The target is an acyl-CoA thioesterase from an Actinomycetes bacterium.

Target sequence: MRHIYQCSVRWGDVDAFQHVNNVAYLEYLQEARVDMFWVHPARAGLKPLARGIVVARHEIDYLTPMEWREAPITIEIWATKVLASKFELAYLLRDDERTYARAKSVMVPFDLESQRPRRMEVAEKEALAPFLENE

Starting binder sequence: SRKEKIYNIVRKVISKLRGEDNSGESIDQQFLKFISKLDDHLSDDIIYQIFDVYEKLKDKYPDKNAEEFMDLFFKKIYEEVVEPQ

Structure prediction before any mutation:
Amino acid sequence: MRHIYQCSVRWGDVDAFQHVNNVAYLEYLQEARVDMFWVHPARAGLKPLARGIVVARHEIDYLTPMEWREAPITIEIWATKVLASKFELAYLLRDDERTYARAKSVMVPFDLESQRPRRMEVAEKEALAPFLENE
Amino acid sequence: SRKEKIYNIVRKVISKLRGEDNSGESIDQQFLKFISKLDDHLSDDIIYQIFDVYEKLKDKYPDKNAEEFMDLFFKKIYEEVVEPQ
């Protein structure tokens, strides 16, 4: 099932060409992850992810230039892979009329004490399982 | 046959990584490249075993240089994960 996040577009995100700066899209992806991992679970009385996770890779296809707007855009975010050493996320940035971008992220669990890569925990795999949409 | 498939996948990934210039990369960076490529093709139980080998070697040899560590690590993967009897 895809998680749905309503993302505000900030006035300061617009560049000299009157479009949302390509770099700002990374901030929007981060906000969607924060909502899926921590904000939504907190509101739903579910357990949020509690351990370190870092981004290893982003891929973004910029499809339609995005202009500033008062109404939020919609970000759909879901897991495409949940494995022992990593998980992968997909994103769709859209409104009711347009698709602005598609993105992917590779996420790697990280042990904050040892500063080393670690395996995914069962609880983490279980927390992501509802969002898994690809076989 | 399952052991042969695992061996072939592991050997291919090791060969690819050794063909790359890894100078300046830490042990953790090289391990992440290795494990990420394997996780696309191998089951969780194999990946967990590989993590176990990695963690034990990091604990045992905290000061080993990256080239020597990775050579030892790949050798241990063959001996303990791919070819256990």
């Amino acid at each position: 099932m895809r998680h749905i996040y309503q993302c505000s577009v900030r006035w300061g995100d617009v560049d000299a060409f009157q479009h949302v700066n390509n770099v700002a899209y990374l901030e929007y992806l981060q906000e969607a992850r924060v909502d899926m991992f921590w904000v939504h679970p907190a509101r739903a009385g579910l357990k949020p992810l509690a351990r370190g996770i870092v981004v290893a890779r982003h891929e973004i296809d910029y499809l339609t230039p995005m202009e500033w707007r008062e109404a939020p855009i919609t970000i759909e975010i879901w897991a495409t892979k949940v494995l022992a050493s990593k998980f992968e996320l997909a994103y769709l940035l859209r409104d009711d009329e347009r698709t602005y971008a598609r993105a992917k992220s590779v996420m790697v669990p990280f042990d904050l004490e040892s500063q080393r890569p670690r395996r995914m925990e069962v609880a983490e795999k279980e927390a992501l399982a509802p969002f898994l949409e690809n076989e | 046959s399952r052991k042969e498939k695992i061996y072939n996948i592991v050997r291919k990934v090791i060969s690819k990584l050794r063909g790359e210039d890894n100078s300046g990369e830490s042990i953790d960076q090289q391990f992440l490249k290795f494990i990420s490529k394997l996780d696309d093709h191998l089951s969780d139980d194999i990946i967990y075993q590989i993590f176990d080998v990695y963690e034990k070697l990091k604990d045992k040899y905290p000061d080993k240089n990256a080239e020597e560590f990775m050579d030892l690590f790949f050798k241990k993967i063959y001996e303990e994960v791919v070819e256990p009897q």

All structures and effects described here come from computational prediction, and none has been measured.

## Mutant 1

Q: In helix 3 of the binder, Phe51 rests against the target's Ser85, Arg118 and Arg119, and Lys58 against its Arg116. Evaluate F51L with K58D: is the predicted binder better, worse or equivalent?

A: Far worse. Asp58 gains a salt bridge to Arg116, but Leu51 reaches only Arg119. The binder shifts, and its helix 2 loses contacts with the target's Ser85, Lys86 and Pro117. Losing the broad aromatic ring is a plausible cause, though the substitutions are not separated.

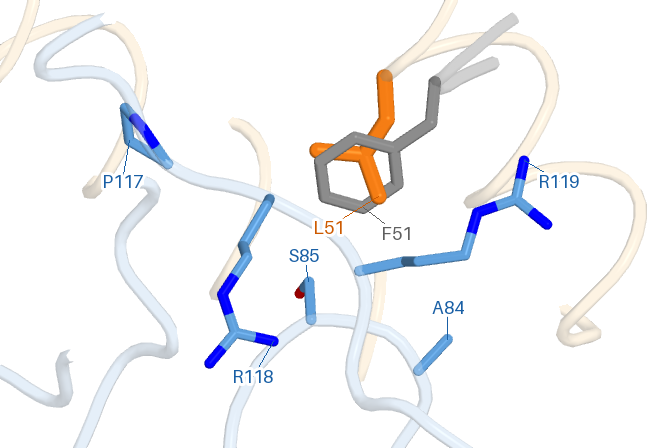
F51L near the target's Ser85, Arg118 and Arg119, with the old side chain gray, the new one orange and target residues blue. Throughout, dashed lines are the polar contacts of just the one model drawn; a bond that most other predictions lack is treated as absent in the text.

## Mutant 2

Q: In the binder's helix 2, Asp28 touches the target's Pro117 and Ile35 touches its Ser85. What do D28R and I35T do to predicted binding?

A: They impair it. Arg28 keeps Pro117 and adds the target's Phe110, but Thr35 only grazes Ser85, and the binder's Asp39 no longer lies snugly against that serine. The smaller threonine may leave a gap, and arginine may be unwelcome near an arginine-rich stretch of the target.

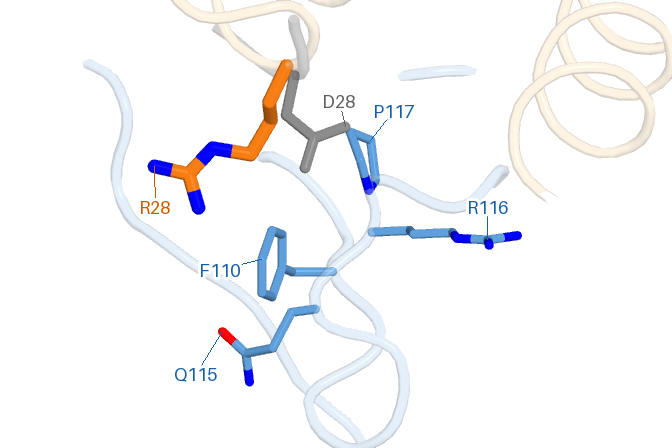
D28R with the target's Phe110, Arg116 and Pro117.

## Mutant 3

Q: Next to Phe51, with its contacts to Ser85, Arg118 and Arg119, the binder's Asp52 forms a salt bridge with the target's Arg119. How is predicted binding affected by F51R and D52W?

A: Very negatively. The binder can no longer be placed reliably, so there are no new contacts to read. The pair removes an acid and puts a positive charge beside target arginines, which probably makes the surfaces a poor match.

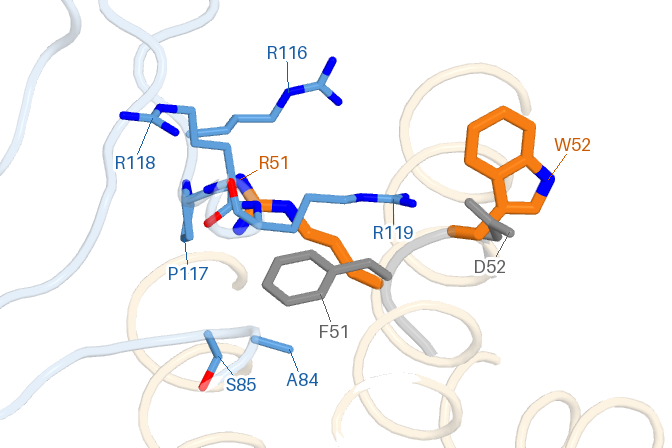
F51R and D52W laid onto the earlier design's pose, near the target's Ser85, Arg118 and Arg119.

## Mutant 4

Q: The binder's Leu32, in helix 2, meets the target's Val108 and Pro117, while Tyr48, in helix 3, meets its Ala84 and Arg119. How do L32M and Y48R rate for predicted binding?

A: Harmful, most likely. Met32 keeps the same partners, but Arg48 loses Ala84 and lies against Arg119, where like charges may repel. The target's Lys86 also loses its backbone hydrogen bond with the binder's Ser36 and its salt bridge with Asp40. Either substitution could be responsible.

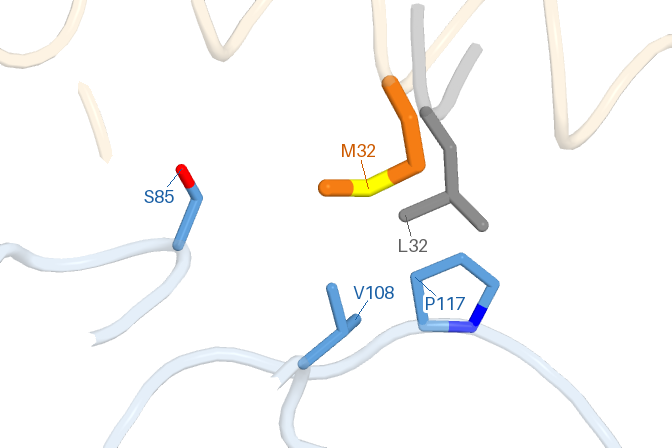
L32M with the target's Ser85, Val108 and Pro117.

## Mutant 5

Q: In helix 2, the binder's Asp28 touches the target's Pro117, and Ser36 hydrogen-bonds to its Lys86, including through the backbone. Do D28E and S36T leave the predicted affinity unchanged?

A: No, predicted affinity increases, and this becomes the best design so far. Glu28 still touches Pro117. Thr36 keeps the backbone hydrogen bond and trades the other for close packing against Lys86. Its extra methyl group may suit lysine's hydrocarbon stem, but the gain belongs to the pair.

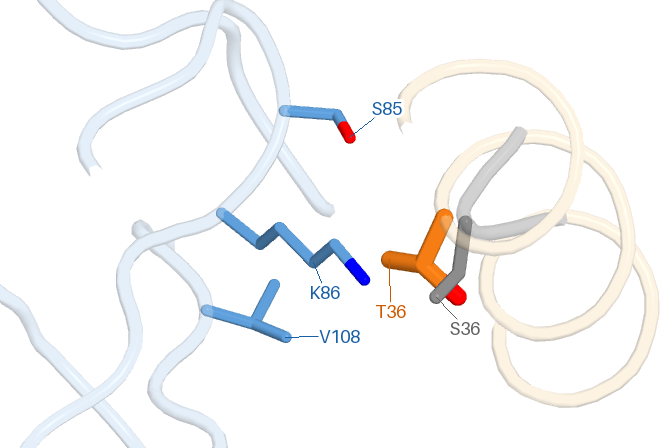
S36T with the target's Ser85, Lys86 and Val108.

## Mutant 6

Q: From helix 2, the binder's Asp39 nestles against the target's Leu83–Ser85 loop, hydrogen-bonding to the backbone of Ala84 and Ser85 and to the serine side chain. Phe51 touches Ser85, Arg118 and Arg119. Is D39V with F51Y a predicted improvement?

A: No, a large regression, with no dependable model of the complex. Valine's side chain cannot make aspartate's hydrogen bonds, which is a likely reason, although the hydroxyl added at position 51 could also interfere.

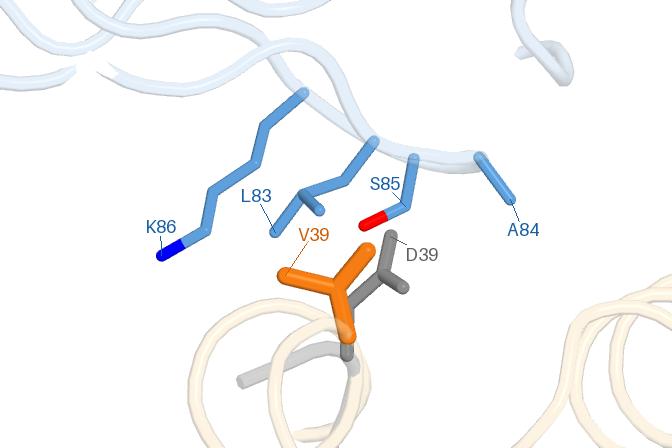
D39V laid onto the earlier design's pose, beside the target's Leu83, Ala84, Ser85 and Lys86.

## Mutant 7

Q: The binder's Ile35 sits against the target's Ser85. Evaluate I35W alone: is the binder expected to be better, worse or equivalent?

A: Far worse. The prediction finds no convincing way to seat the binder. Tryptophan is hydrophobic like isoleucine but much bulkier, so the space beside Ser85 is probably too tight for it.

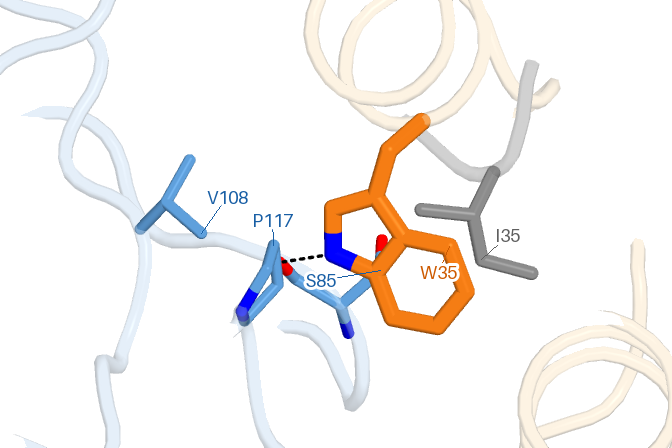
I35W with the target's Ser85, Val108 and Pro117.

## Mutant 8

Q: The binder's Leu32 contacts the target's Val108 and Pro117, and Asp39 hydrogen-bonds to its Ala84 and Ser85. Explain what L32M with D39Y does to modelled binding.

A: It impairs binding severely, leaving the binder's position uncertain. Mutant 4 carries Met32 and still has a defined interface, so suspicion falls on Tyr39, whose large ring is unlikely to reproduce aspartate's close polar fit.

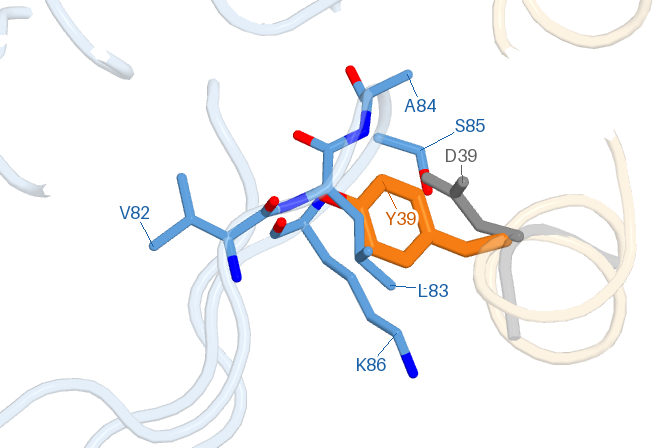
D39Y laid onto the earlier design's pose, beside the target's Val82 to Lys86.

## Mutant 9

Q: In helix 3, the binder's Asp44 touches the target's Ala84 and forms a salt bridge with its Lys125. How is predicted binding affected by D44E?

A: Positively. Glu44 keeps the salt bridge, although both it and the binder's Tyr48 lose contact with Ala84. The longer acid may reach Lys125 at a more comfortable angle. It joins Glu28 and Thr36 in the best design so far.

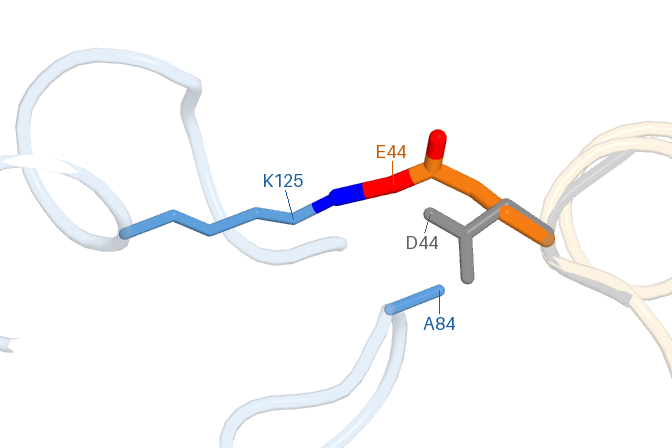
D44E with the target's Ala84 and Lys125.

## Mutant 10

Q: Asn65 lies in a binder loop and has no lasting contact with the target. Rate N65K for its expected effect on binding.

A: Neutral, most likely. Lys65 also stays clear of the target, so its charge presumably has little to act on. The substitution is not kept.

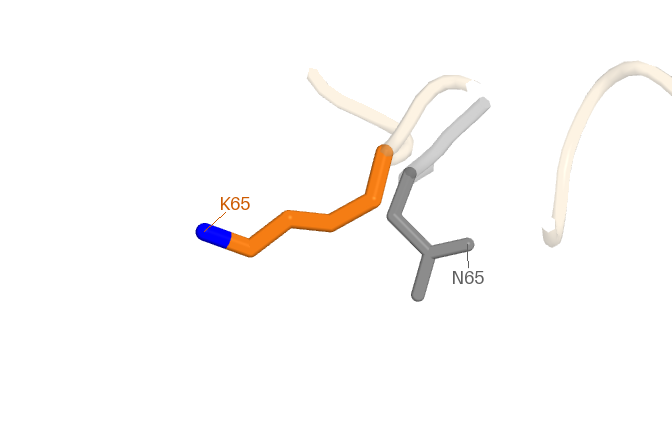
N65K, with no target residue close enough to be drawn.

## Mutant 11

Q: The binder's Asp52 forms a salt bridge with the target's Arg119. Does D52N leave the predicted affinity intact?

A: Yes, it is about the same. Asn52 hydrogen-bonds to Arg119 instead. A neutral polar partner seems sufficient, perhaps because the binder's Glu55 also pairs with this arginine. The best design so far keeps Asp52.

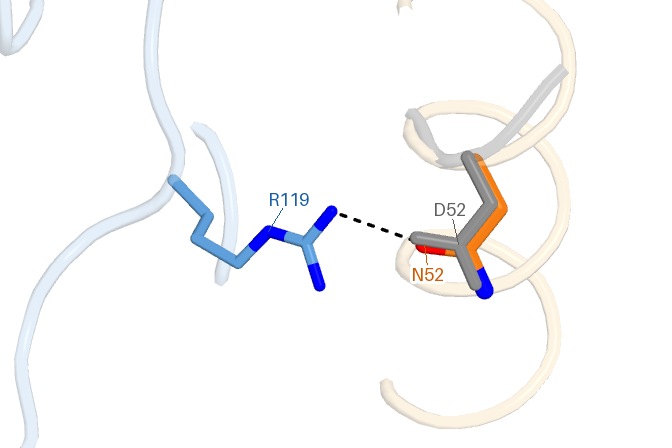
D52N with the target's Arg119.

## Mutant 12

Q: The binder's Ile35 lies against the target's Ser85. Does I35S represent an improvement in computed binding?

A: No, a regression. Ser35 scarcely reaches Ser85, much like the threonine in mutant 2. Taken with the tryptophan result, this suggests that the position needs a medium-sized nonpolar side chain that fills the space without crowding it.

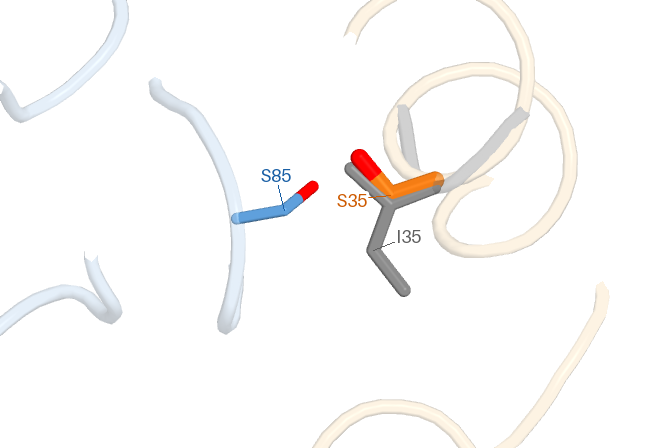
I35S with the target's Ser85.

## Mutant 13

Q: In the best design so far, Tyr48 leans on the target's Arg119 and hydrogen-bonds to its Lys125, while Tyr54, also in helix 3, brushes its Arg116 and Pro117. Evaluate Y48E with Y54D: is the predicted binder better, worse or equivalent?

A: Worse. Glu48 forms a salt bridge with Arg119 and Asp54 with Arg116, but the Lys125 hydrogen bond goes, as does the bridge from the binder's Asp59 to Arg116. These arginines already had acidic partners, so more acids may not repay the loss of the aromatic rings.

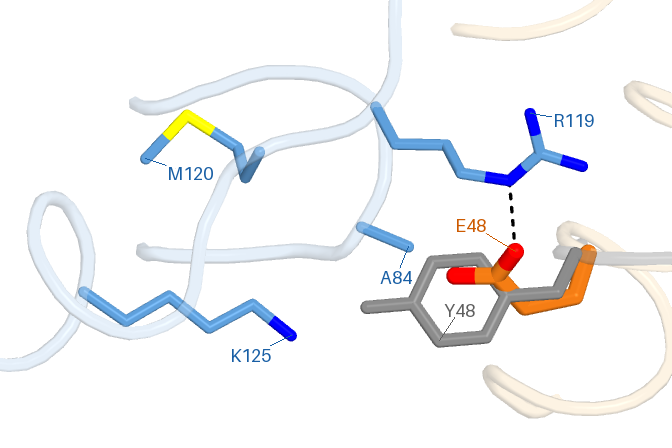
Y48E with the target's Ala84, Arg119, Met120 and Lys125.

## Mutant 14

Q: The binder's Asp39 hydrogen-bonds to the target's Ala84 and Ser85 and touches its Leu83. What does D39W do to predicted binding?

A: It impairs binding greatly, and no trustworthy arrangement of the complex emerges. This time position 39 changes alone. Together with the valine and tyrosine mutants, the result suggests that the loop needs a compact hydrogen-bond acceptor, which hydrophobic bulk cannot replace.

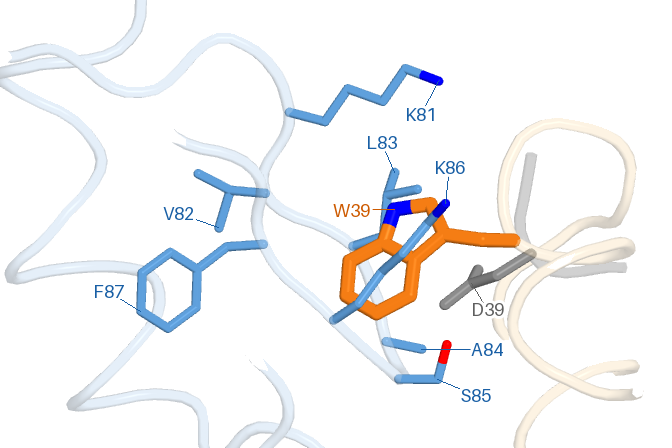
D39W laid onto the earlier design's pose, beside the target's Lys81 to Phe87.

## Mutant 15

Q: The binder's Glu44 forms a salt bridge with the target's Lys125. How is modelled binding affected by E44L?

A: Negatively. Leu44 touches the target's Ala84 but cannot pair with the lysine. Glutamate does best without touching Ala84, and aspartate keeps the bridge too, so the charge pairing appears to matter more than that nonpolar contact.

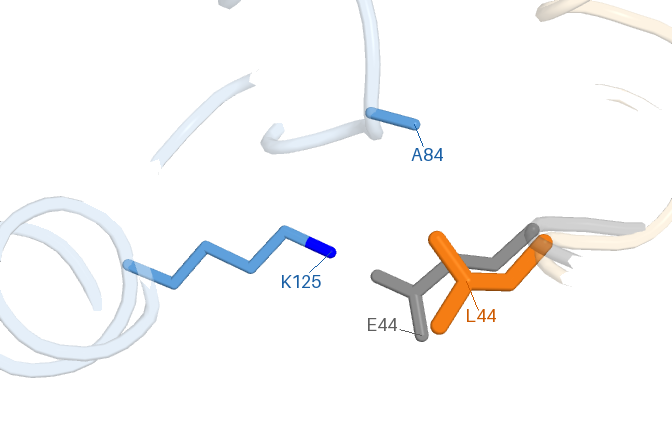
E44L with the target's Ala84 and Lys125.

## Mutant 16

Q: The binder's Glu28 touches the target's Pro117, and Tyr54 lightly contacts its Arg116 and Pro117. Rate E28Q with Y54I for predicted binding.

A: Very harmful, most likely. Gln28 touches Arg116 as well as Pro117, but Ile54 has no consistent target contact. The binder's Glu55 switches from Arg119 to Arg116, and Asp59 loses its salt bridge. The lost charge, the lost ring or both may unsettle the pairing around these arginines.

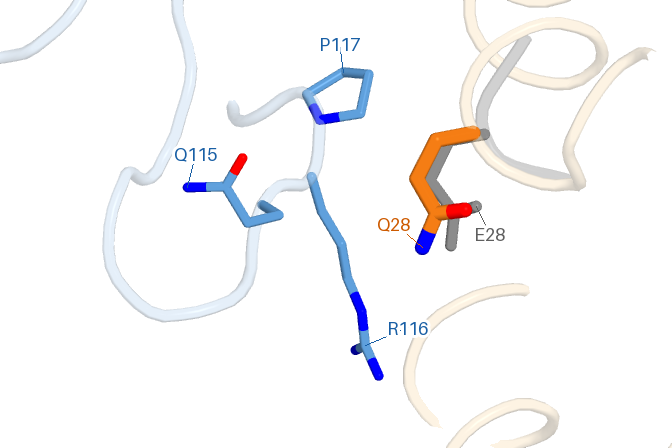
E28Q with the target's Gln115, Arg116 and Pro117.

## Mutant 17

Q: In helix 2, the binder's Leu32 contacts the target's Val108 and Pro117, while Lys37 makes no regular target contact. Do L32V and K37E leave the predicted affinity unchanged?

A: No, predicted affinity increases, and both substitutions enter the best design so far. Val32 has the same partners as leucine and Glu37 has none, so the contacts do not explain the gain. Valine may fit more neatly, or a more negative binder may suit this positively charged site.

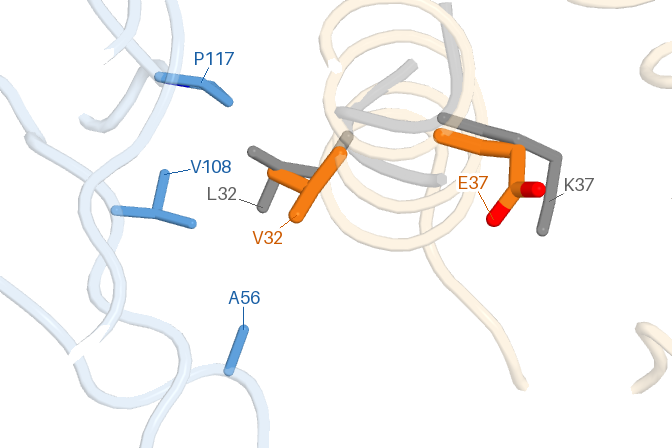
L32V with the target's Ala56, Val108 and Pro117.

## Mutant 18

Q: In helix 3, the binder's Phe51 lies against the target's Ser85, Arg118 and Arg119, and Asp59 forms a salt bridge with its Arg116. Is F51T with D59I a predicted improvement?

A: No, a large regression. Neither new residue holds a contact with the target. The binder's Glu55 picks up Arg116, but Tyr54 slips off Pro117. Losing both a central ring and a salt bridge probably loosens helix 3, though their shares are unknown.

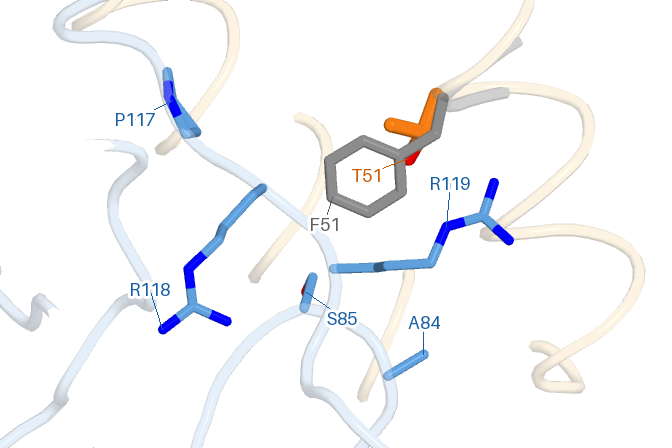
F51T with the target's Ser85, Arg118 and Arg119.

## What the target wants

The best design overall is mutant 17, carrying D28E, L32V, S36T, K37E and D44E. It is predicted to bind far better than the starting design, with a confidently modelled interface.

Final binder sequence: SRKEKIYNIVRKVISKLRGEDNSGESIEQQFVKFITELDDHLSEDIIYQIFDVYEKLKDKYPDKNAEEFMDLFFKKIYEEVVEPQ

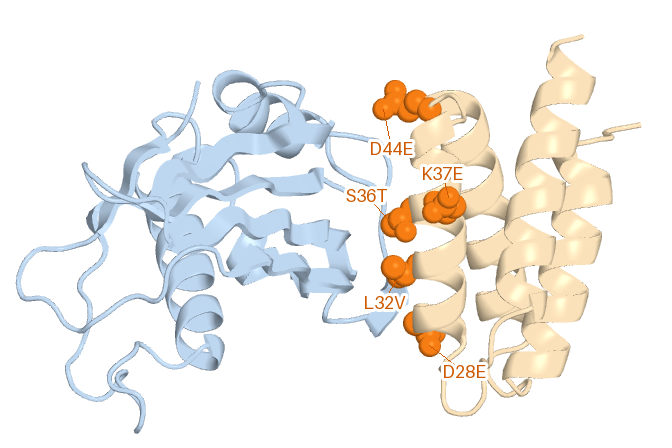
The final complex, with the target pale blue, the binder pale orange and side chains that differ from the start as orange spheres.

On the binder's helix 2, the predictions favor Asp39 hydrogen-bonded to the target's Ala84–Ser85 loop, and a medium-sized hydrophobic residue, Ile35, against Ser85. Phe31 and Val32 cover the target's Pro117, with Val32 also on Val108, and Thr36 and Asp40 engage its Lys86. Glu28 and Thr36 are supported only as a pair, as are Val32 and Glu37.

On helix 3, they favor aromatic rings at 48, 51 and 54 along the target's Arg116–Arg119 stretch. Every mutant that replaces Phe51 fares far worse, although each has a second substitution. Acids line the same helix: Glu44 for the target's Lys125, Glu55 for Arg119 and Asp59 for Arg116. Position 52 accepts either aspartate or asparagine.

The predictions argue against hydrophobic or bulky residues at 39, very large or small polar ones at 35, and a nonpolar one at 44. Less directly, they discourage placing arginines near the target's own, or giving up aromatic contacts for extra salt bridges.